The starting design is an antibody Fv that sits against a helix and neighbouring strand of its target, a glyoxalase/bleomycin resistance/dioxygenase family protein from a Verrucomicrobiota bacterium. All structures and binding outcomes here are computed predictions, not measurements.

Target: MKLEHIAFDVPEPEKLIAWWCENLGFRRSAPGSAFLLDDSGTAGVEIYRTGETPAAPDYRRMNAMTLHVAFVSADVKADAERLVAAGGTLEKLTLEDPAFHMAIVRDPWGIAIQLCKRAKSIFL

Starting design: VH: QVQLQESGPGLVKPSETLSLTCTVSGGSGPNSINLSGWIRQPPGKGLEWIGSISDSGKTYYNPSLKSRVTISVDTSKNQFSLKMNSMTAADTAVYYCARFDIVVTEIGGETIVTESFYWGQGTLVTVSS VL: QSALTQPPSVSGAPGQRVAISCTGSSADTEGRLYVHWYQQLPRTAPKLLIYGNNNRLSGVPDRFSGSQSGTSASLVITGLQPEDEADYFCQSLDFLLTSRVFGTGTKVTVL

In silico complex, binder last:
């Protein structure tokens, strides 16, 4: 089994897609697609608004450890500064442990973005 | 506590380059992000954002000024600077340095996030022959 | 280029309510305006009062409040005091474009 994508029901999908592409390095899989691909071209995220009841979650009120999207960062401080300058909200920052630098930055819609720099990668 | 002080010439001739330095004293600790910037105010008029720089050196410029502005940071001296080319009488203003800090502190298992805005006193720069 | 538009002046007697509008460019189809509000006393540097439309900084009196609707934001001062006589500026924060502009400024006069 291969992970194809994770999906988020969001209030303003086109605005969120624009922000994620601009600030997190995603691109659409095709013109007008709700699927975003990371730099590797293999990890997918789907962004839409269902209009279903109950409405989309209030991600900002969720604990970041309940749900977040994590990214590899070569410089957690610099990436956190850049995301905050782009309208993100800093929630956690740990830069003192040389084995693991981490930040949590909420995007403008409240989705928790984690930035990770690890001395020991989780990838095989 | 963070304090900011502008330094540089108060008089610049038309067509010359303005060079200002802001010295930052005090600190925000290791778990912080920081954005430093320059703002100006012509006498009796409103505020204009010139640009900002992060500690990592990423710059953000007002598009209407971008062609003649350079902002740089020297973290070893706790300083950041403004250079503005091709000065005219319209550039006569009070120039402020400013800093936005977000500090994250862990106390007793609780995370505390503190946002602070700091402004220098301002320095009047007059463009005249 | 496009500035945030504020009324040039507003006035009120002590104890009264004044409101200051901050209106964004009509060319922006996004319709979302996020602003900071600054107070500037005569011959001093500006002081941040409210960030992100409605978040009052610690130490700012609760008679100051902010709101947003569409392309417009508003700063409201209730129970106007003589020390509130100052210039007030809004500053935009555009989350889709990292551009920052200040409003034209509003002089508040306490009668």
């Amino acid at each position: 089994m291969k992970l194809e994508h994770i999906a988020f029901d969001v209030p303003e999908p086109e605005k969120l897609i624009a922000w994620w592409c601009e600030n997190l390095g995603f691109r659409r899989s095709a013109p007008g697609s709700a699927f975003l691909l990371d730099d590797s071209g293999t990890a997918g995220v789907e962004i839409y608004r269902t209009g279903e009841t109950p409405a989309a979650p209030d991600y900002r009120r969720m604990n970041a450890m309940t749900l977040h999207v994590a990214f590899v960062s070569a410089d957690v401080k610099a990436d956190a500064e850049r995301l905050v300058a782009a309208g993100g909200t800093l929630e956690k920052l740990t830069l003192e442990d040389p084995a693991f630098h981490m930040a949590i930055v909420r995007d403008p819609w409240g989705i928790a973005i984690q930035l990770c720099k690890r001395a020991k990668s989780i990838f095989l | 506590q963070v304090q900011l002080q502008e330094s540089g010439p108060g008089l610049v001739k038309p067509s010359e380059t303005l060079s200002l330095t802001c010295t930052v004293s005090g600190g925000s600790g290791p778990n912080s992000i920081n954005l430093s910037g320059w703002i100006r105010q012509p006498p009796g008029k409103g505020l204009e954002w010139i640009g900002s720089i992060s500690d990592s050196g990423k710059t953000y410029y007002n598009p209407s000024l971008k062609s003649r502005v350079t902002i740089s940071v020297d973290t070893s001296k706790n300083q950041f600077s403004l250079k503005m080319n091709s000065m005219t009488a319209a550039d006569t203003a009070v120039y402020y340095c400013a800093r936005f800090d977000i500090v994250v502190t862990e106390i007793g298992g609780e995370t505390i996030v503190t946002e602070s805005f700091y402004w220098g006193q301002g320095t009047l720069v007059t463009v005249s022959s | 280029q496009s500035a945030l538009t504020q009324p040039p002046s507003v006035s009120g007697a002590p104890g009264q309510r004044v409101a200051i509008s901050c209106t964004g460019s009509s060319a922006d189809t996004e319709g979302r305006l996020y602003v900071h509000w600054y107070q500037q006393l005569p011959r001093t540097a500006p002081k941040l009062l409210i960030y992100g439309n409605n978040n009052r900084l610690s130490g700012v009196p609760d008679r100051f409040s902010g709101s947003q609707s569409g392309t417009s934001a508003s700063l409201v001062i209730t129970g106007l005091q003589p020390e509130d006589e100052a210039d007030y500026f809004c500053q935009s924060l555009d989350f889709l474009l990292t551009s920052r502009v200040f409003g034209t400024g509003t002089k508040v006069t306490v009668l």

Numbering is sequential along each chain. Binder residues are marked heavy or light, and unmarked residues are the target's. Heavy I33 lies between the helix (A80, E81, V84) and strand residue L90, with heavy N34 and D55 engaging K77 nearby. Heavy CDR3 covers the strand, and light CDR3 meets the helix's end.

How do heavy D55→I, heavy V113→P and light L96→Y alter recognition? The aspartate forms a salt bridge with K77, the valine touches E91, and the leucine has no steady contact. Predicted recognition worsens sharply. No reliable pose emerges, possibly because proline distorts heavy CDR3.

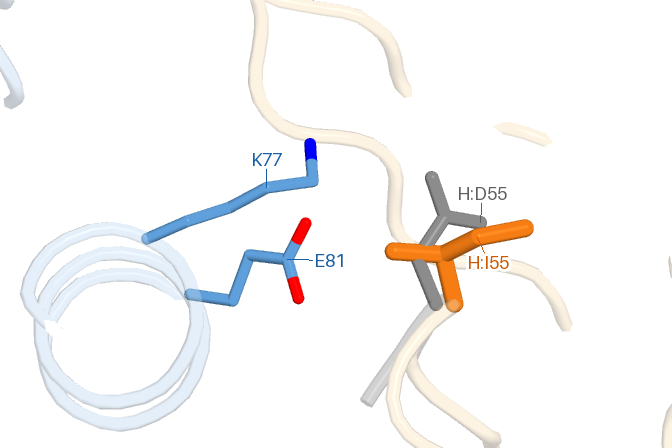
Heavy D55→I beside K77 and E81, with the old side chain gray, the new one orange and target residues blue. Each close-up shows one of several predicted models, with close polar atoms joined by dashes; the text counts only contacts that most of the models share.

Is binding preserved, improved or reduced after heavy P30→D, D55→S and S56→E, which replace residues touching E96, K77 and A78 respectively? Predicted binding is preserved, and the parent stays. Heavy S55 hydrogen-bonds to E81, perhaps offsetting the lost salt bridge and the like charges of heavy D30 and target E96.

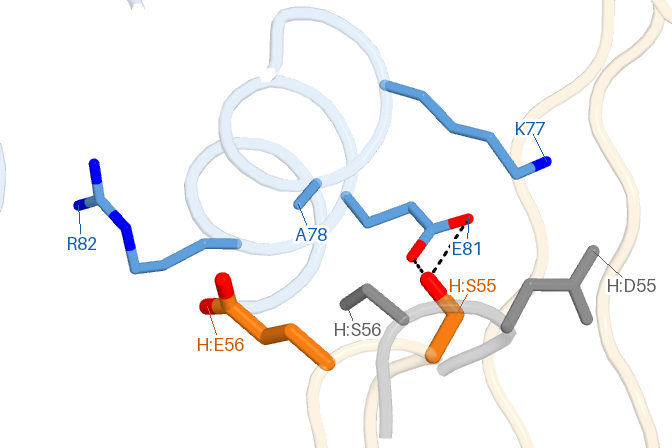
Heavy D55→S and S56→E with target K77, A78, E81 and R82.

Would a variant with heavy N34→P, heavy S56→R and light R32→Q bind better or worse? The asparagine hydrogen-bonds to K77 and E81, the serine touches A78, and the arginine lacks a steady partner. Much worse, by prediction. The binder has no dependable placement, and proline may disrupt the bonds that hold heavy CDR1.

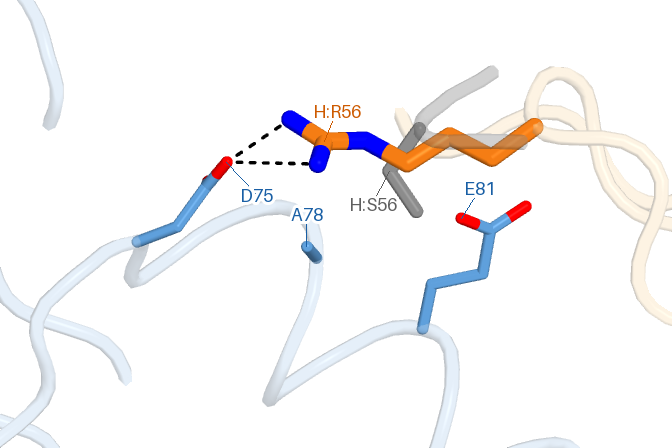
Heavy S56→R near target D75, A78 and E81.

What do heavy P30→L, V104→L and V113→D do to affinity? The proline touches E96, and the valines cover L90, E91 and L93. They lower predicted affinity greatly. No convincing complex forms, perhaps because heavy CDR3 fits the strand less well.

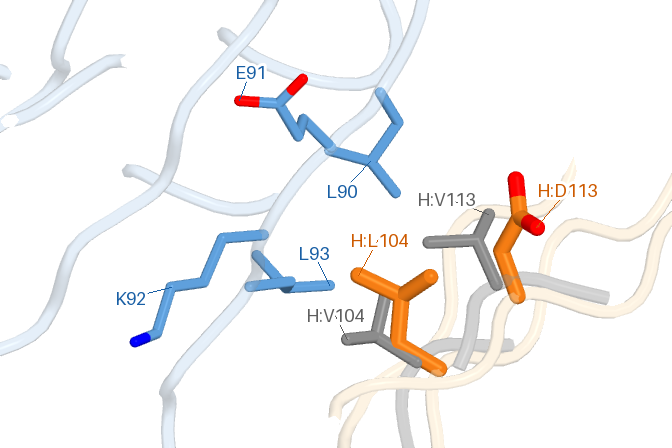
Heavy V104→L and V113→D with target L90 through L93.

Do heavy I33→L, heavy L35→Y and light F95→L affect binding? The isoleucine sits between helix and strand, the leucine has no steady contact, and the phenylalanine touches G87 and P108. They seem to: predicted binding improves, and this variant becomes the parent. Heavy L33 additionally reaches K77 and L93, while light L95 keeps G87. Heavy Y35 rests against E81 and hydrogen-bonds to its backbone, and heavy S56 gains bonds to E81 too. A fuller grip on the helix probably helps, though no substitution is tested alone.

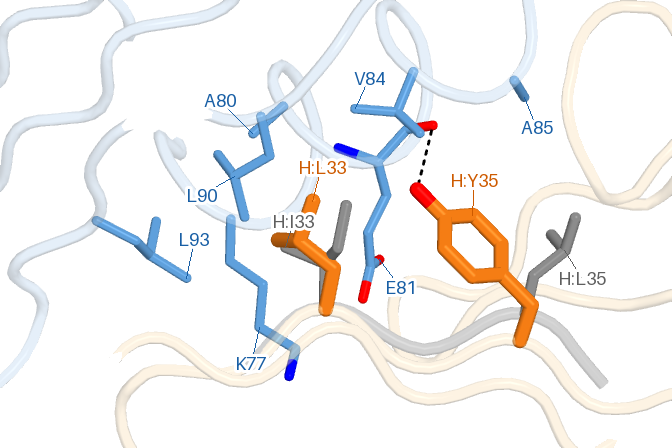
Heavy I33→L and L35→Y among target K77, E81, V84, L90 and L93.

Are heavy S54→R, D55→Y and S56→L bad news for binding? Both serines contact E81, and the aspartate pairs with K77. Yes, the prediction is far worse. No trustworthy pose remains, suggesting that three bulky residues cannot fit so close to the helix.

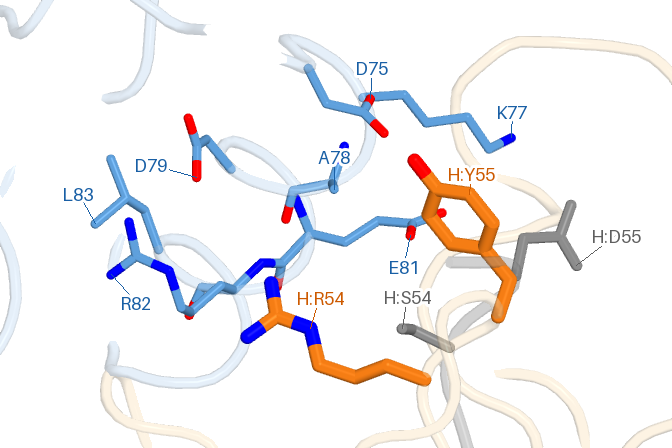
Heavy S54→R and D55→Y laid onto the parent's pose near target K77, A78, E81 and R82.

How is recognition altered by heavy P30→E, light G31→D and light L95→F? The proline touches E96, the glycine grazes K15, and the leucine meets G87. Predicted recognition is essentially unchanged, so the parent stays. Heavy E30 still touches E96 despite their like charges, and the new light residues make little contact, suggesting tolerant positions.

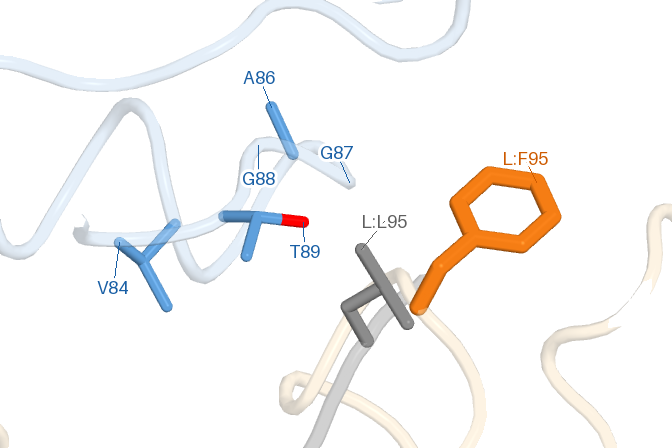
Light L95→F near target V84, A86, G87 and T89.

Is binding preserved following heavy N34→Y, heavy Y35→L and light L95→F? The old heavy residues both hydrogen-bond to E81, the asparagine also to K77, and the leucine touches G87. Predicted binding is greatly reduced. Heavy Y34 only brushes E81, the other two lack steady contact, and heavy S32 releases K77. Losing the polar network on the helix is the likely cause.

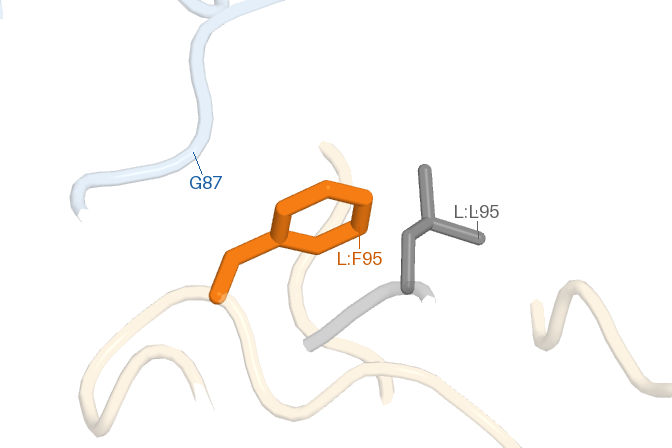
Light L95→F near target G87, with the parent laid onto the new pose.

Would heavy P30→Y, Y60→F and V104→L make a better or worse binder? The originals touch E96, A85 and the strand (L90, K92, L93), respectively. The variant is predicted to bind far worse, and it finds no settled pose. Heavy V104→L now features in two large losses, which casts suspicion on it without isolating it.

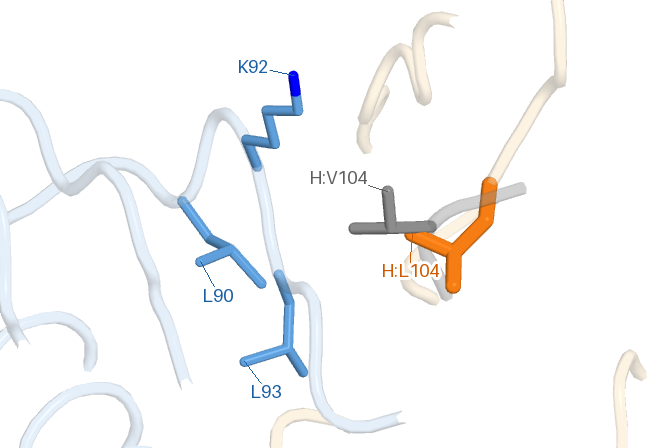
Heavy V104→L with target L90, K92 and L93.

What happens to affinity with heavy E115→R, light L97→Q and light T98→V? The glutamate has no steady contact, and both light residues merely graze A85. Predicted affinity rises, and this variant becomes the parent. Light V98 nestles against A85 and A86, heavy R115 brushes T89 and L90, and light Q97 has no steady partner. Heavy Y35 also gains V84, and light L95 gains P108. Valine plausibly suits the nonpolar alanines better than threonine, though the credit may be shared.

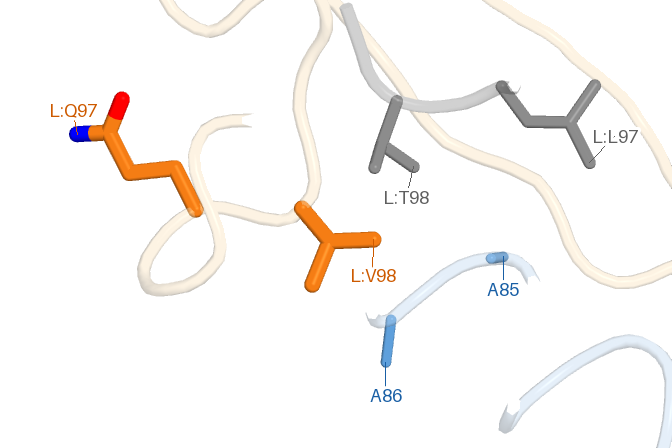
Light T98→V and L97→Q near target A85 and A86, with the earlier binder laid onto the new pose.

Does binding respond to heavy L33→Y, light D28→Y and light R100→T? The leucine lies between helix and strand, the aspartate's backbone bonds to K15, and the arginine grazes A85. It seems to: predicted binding weakens sharply. No reliable pose results, and tyrosine may be too large for the leucine's niche.

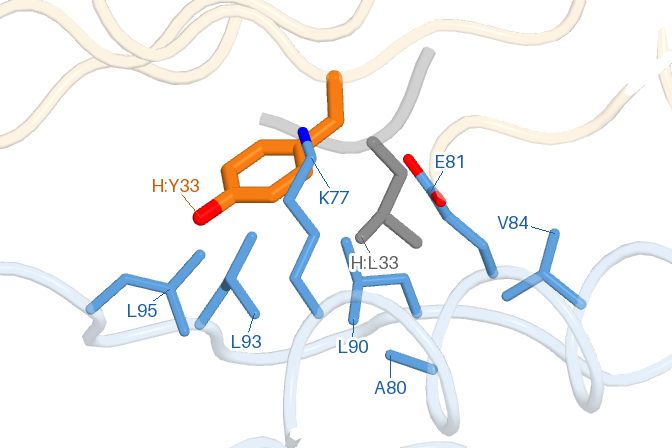
Heavy L33→Y laid onto the parent's pose among target A80, E81, V84, L90 and L93.

Is it bad news to make heavy S54→P, heavy I102→L and light L93→V, where the old residues touch E81, L90 and A86 respectively? Yes, predicted binding falls steeply. Heavy P54 keeps E81 and heavy L102 adds V84, while light V93 only skims A85 and heavy K58 leaves R82. These modest changes do not explain so large a loss.

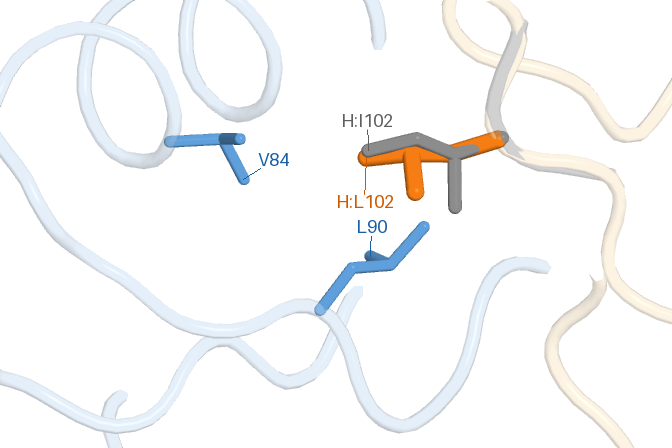
Heavy I102→L with target V84 and L90.

How do heavy S32→N, heavy V104→F and light D28→L change recognition? The serine and aspartate bond through their backbones to K77 and K15, and the valine covers L90 and L93. Modelled recognition worsens greatly. Heavy F104 spans L90 through L93, but both backbone bonds vanish and heavy L33 loses V84 and L93. The ring may pry heavy CDR1 away.

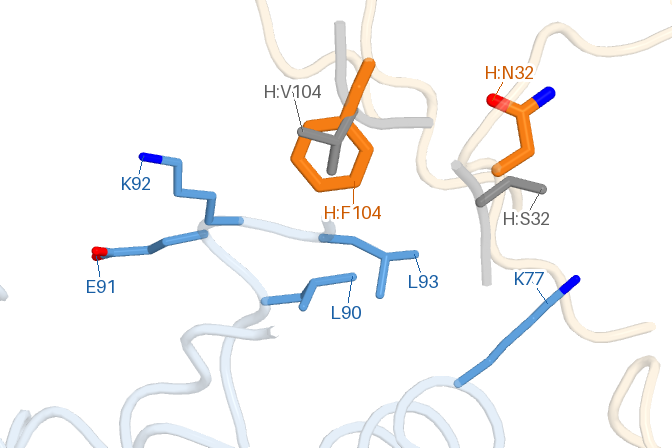
Heavy V104→F and S32→N with target K77 and L90 through L93.

Would binding be better or worse with heavy L33→G, heavy S54→Y and light R32→N? The leucine fills the central niche, the serine touches E81, and the arginine now pairs with E12 and leans on W109. Far worse than the parent's, as computed. No credible pose is found, perhaps because glycine empties the niche while tyrosine crowds the helix.

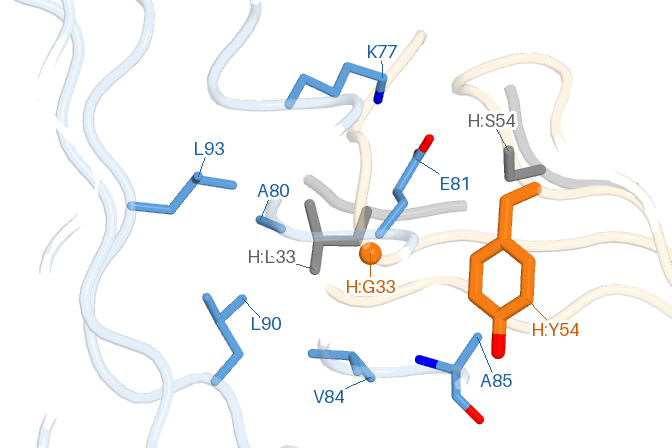
Heavy L33→G and S54→Y laid onto the parent's pose near target E81, V84, L90 and L93.

What do heavy Y35→R, light D28→H and light L93→M do to affinity? The tyrosine holds E81 and V84, the aspartate bonds to K15, and the leucine touches A86. Expected affinity drops a long way, with no dependable pose. Although E81 is acidic, arginine may be a poor substitute for a ring lying against the helix.

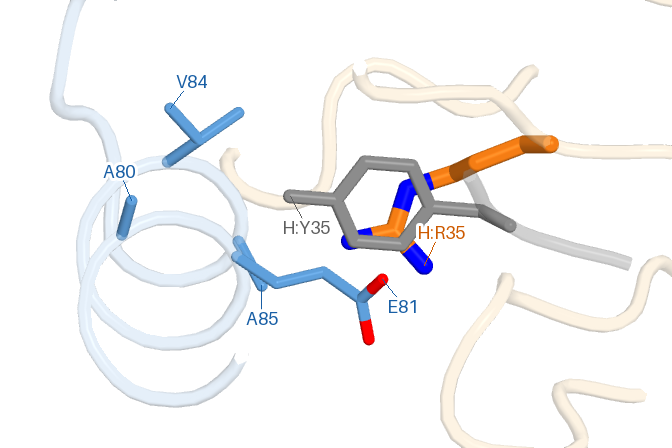
Heavy Y35→R with target A80, E81, V84 and A85.

Do heavy N31→R, heavy Y35→F and light Y34→W affect binding? The asparagine hydrogen-bonds to L95 and E96, the heavy tyrosine bonds to the backbone of E81, and the light tyrosine has no steady contact. Apparently so: predicted binding weakens. Heavy R31 forms a salt bridge with E96, heavy F35 keeps its packing without the hydrogen bond, and light W34 grazes G87 and T89. Heavy S32 and N34 lose their bonds to K77, so the new bridge probably cannot repay the lost network.

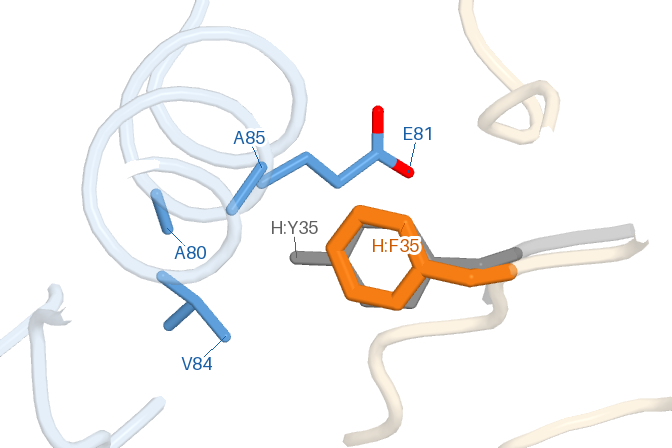
Heavy Y35→F with target A80, E81, V84 and A85.

Are heavy Y35→K, light D28→T and light V98→I bad news? The tyrosine lies on E81 and V84, the aspartate bonds to K15, and the valine covers A85 and A86. Yes, predicted binding is far poorer. The pose is unresolved, and losing the ring may again contribute.

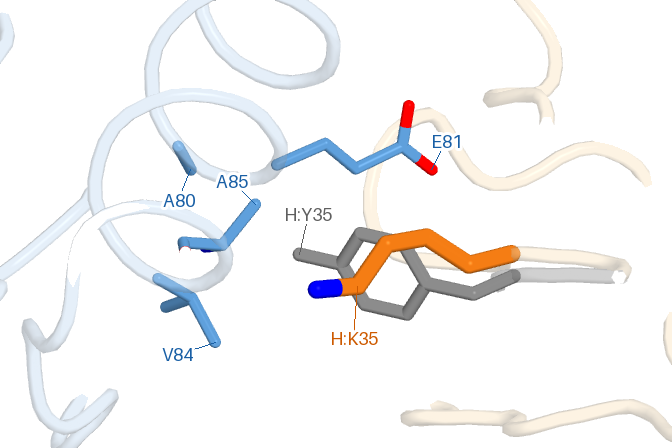
Heavy Y35→K laid onto the parent's pose near target A80, E81, V84 and A85.

The best design carries heavy I33→L, L35→Y and E115→R with light F95→L, L97→Q and T98→V. It is predicted to bind far better than the start, with a confidently modelled interface.

Final design: VH: QVQLQESGPGLVKPSETLSLTCTVSGGSGPNSLNYSGWIRQPPGKGLEWIGSISDSGKTYYNPSLKSRVTISVDTSKNQFSLKMNSMTAADTAVYYCARFDIVVTEIGGETIVTRSFYWGQGTLVTVSS VL: QSALTQPPSVSGAPGQRVAISCTGSSADTEGRLYVHWYQQLPRTAPKLLIYGNNNRLSGVPDRFSGSQSGTSASLVITGLQPEDEADYFCQSLDLLQVSRVFGTGTKVTVL

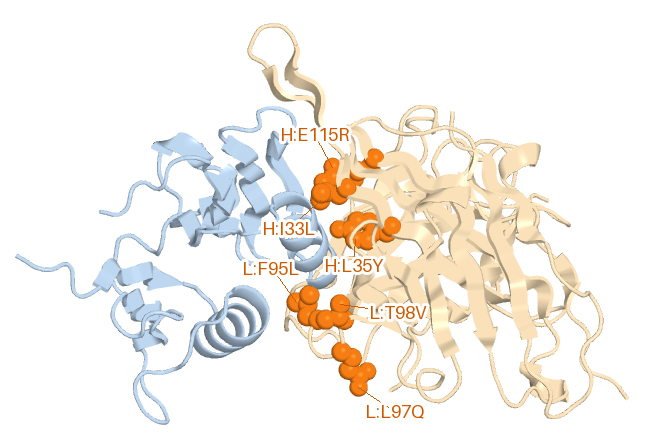
The final complex, with the target pale blue, the binder pale orange and side chains that differ from the start as orange spheres.

The predictions favor a medium-sized aliphatic residue at heavy 33, with leucine bridging helix and strand, and tyrosine at heavy 35, offering both a ring and a hydroxyl. Around these, they favor small polar residues at heavy 31, 32, 34 and 54 to meet E96, K77 and E81. Compact nonpolar side chains complete the surface: heavy I102 and V104 on the strand, and light L93 and V98 at the helix's alanines. Heavy 30, 55 and 56 and light 95 tolerate some change.

Because substitutions come in groups, the warnings are inferences. The predictions disfavor glycine or tyrosine at heavy 33, positive charge at heavy 35, larger residues at heavy 104, combined bulk across heavy 54 to 56, and new prolines in the contacting loops.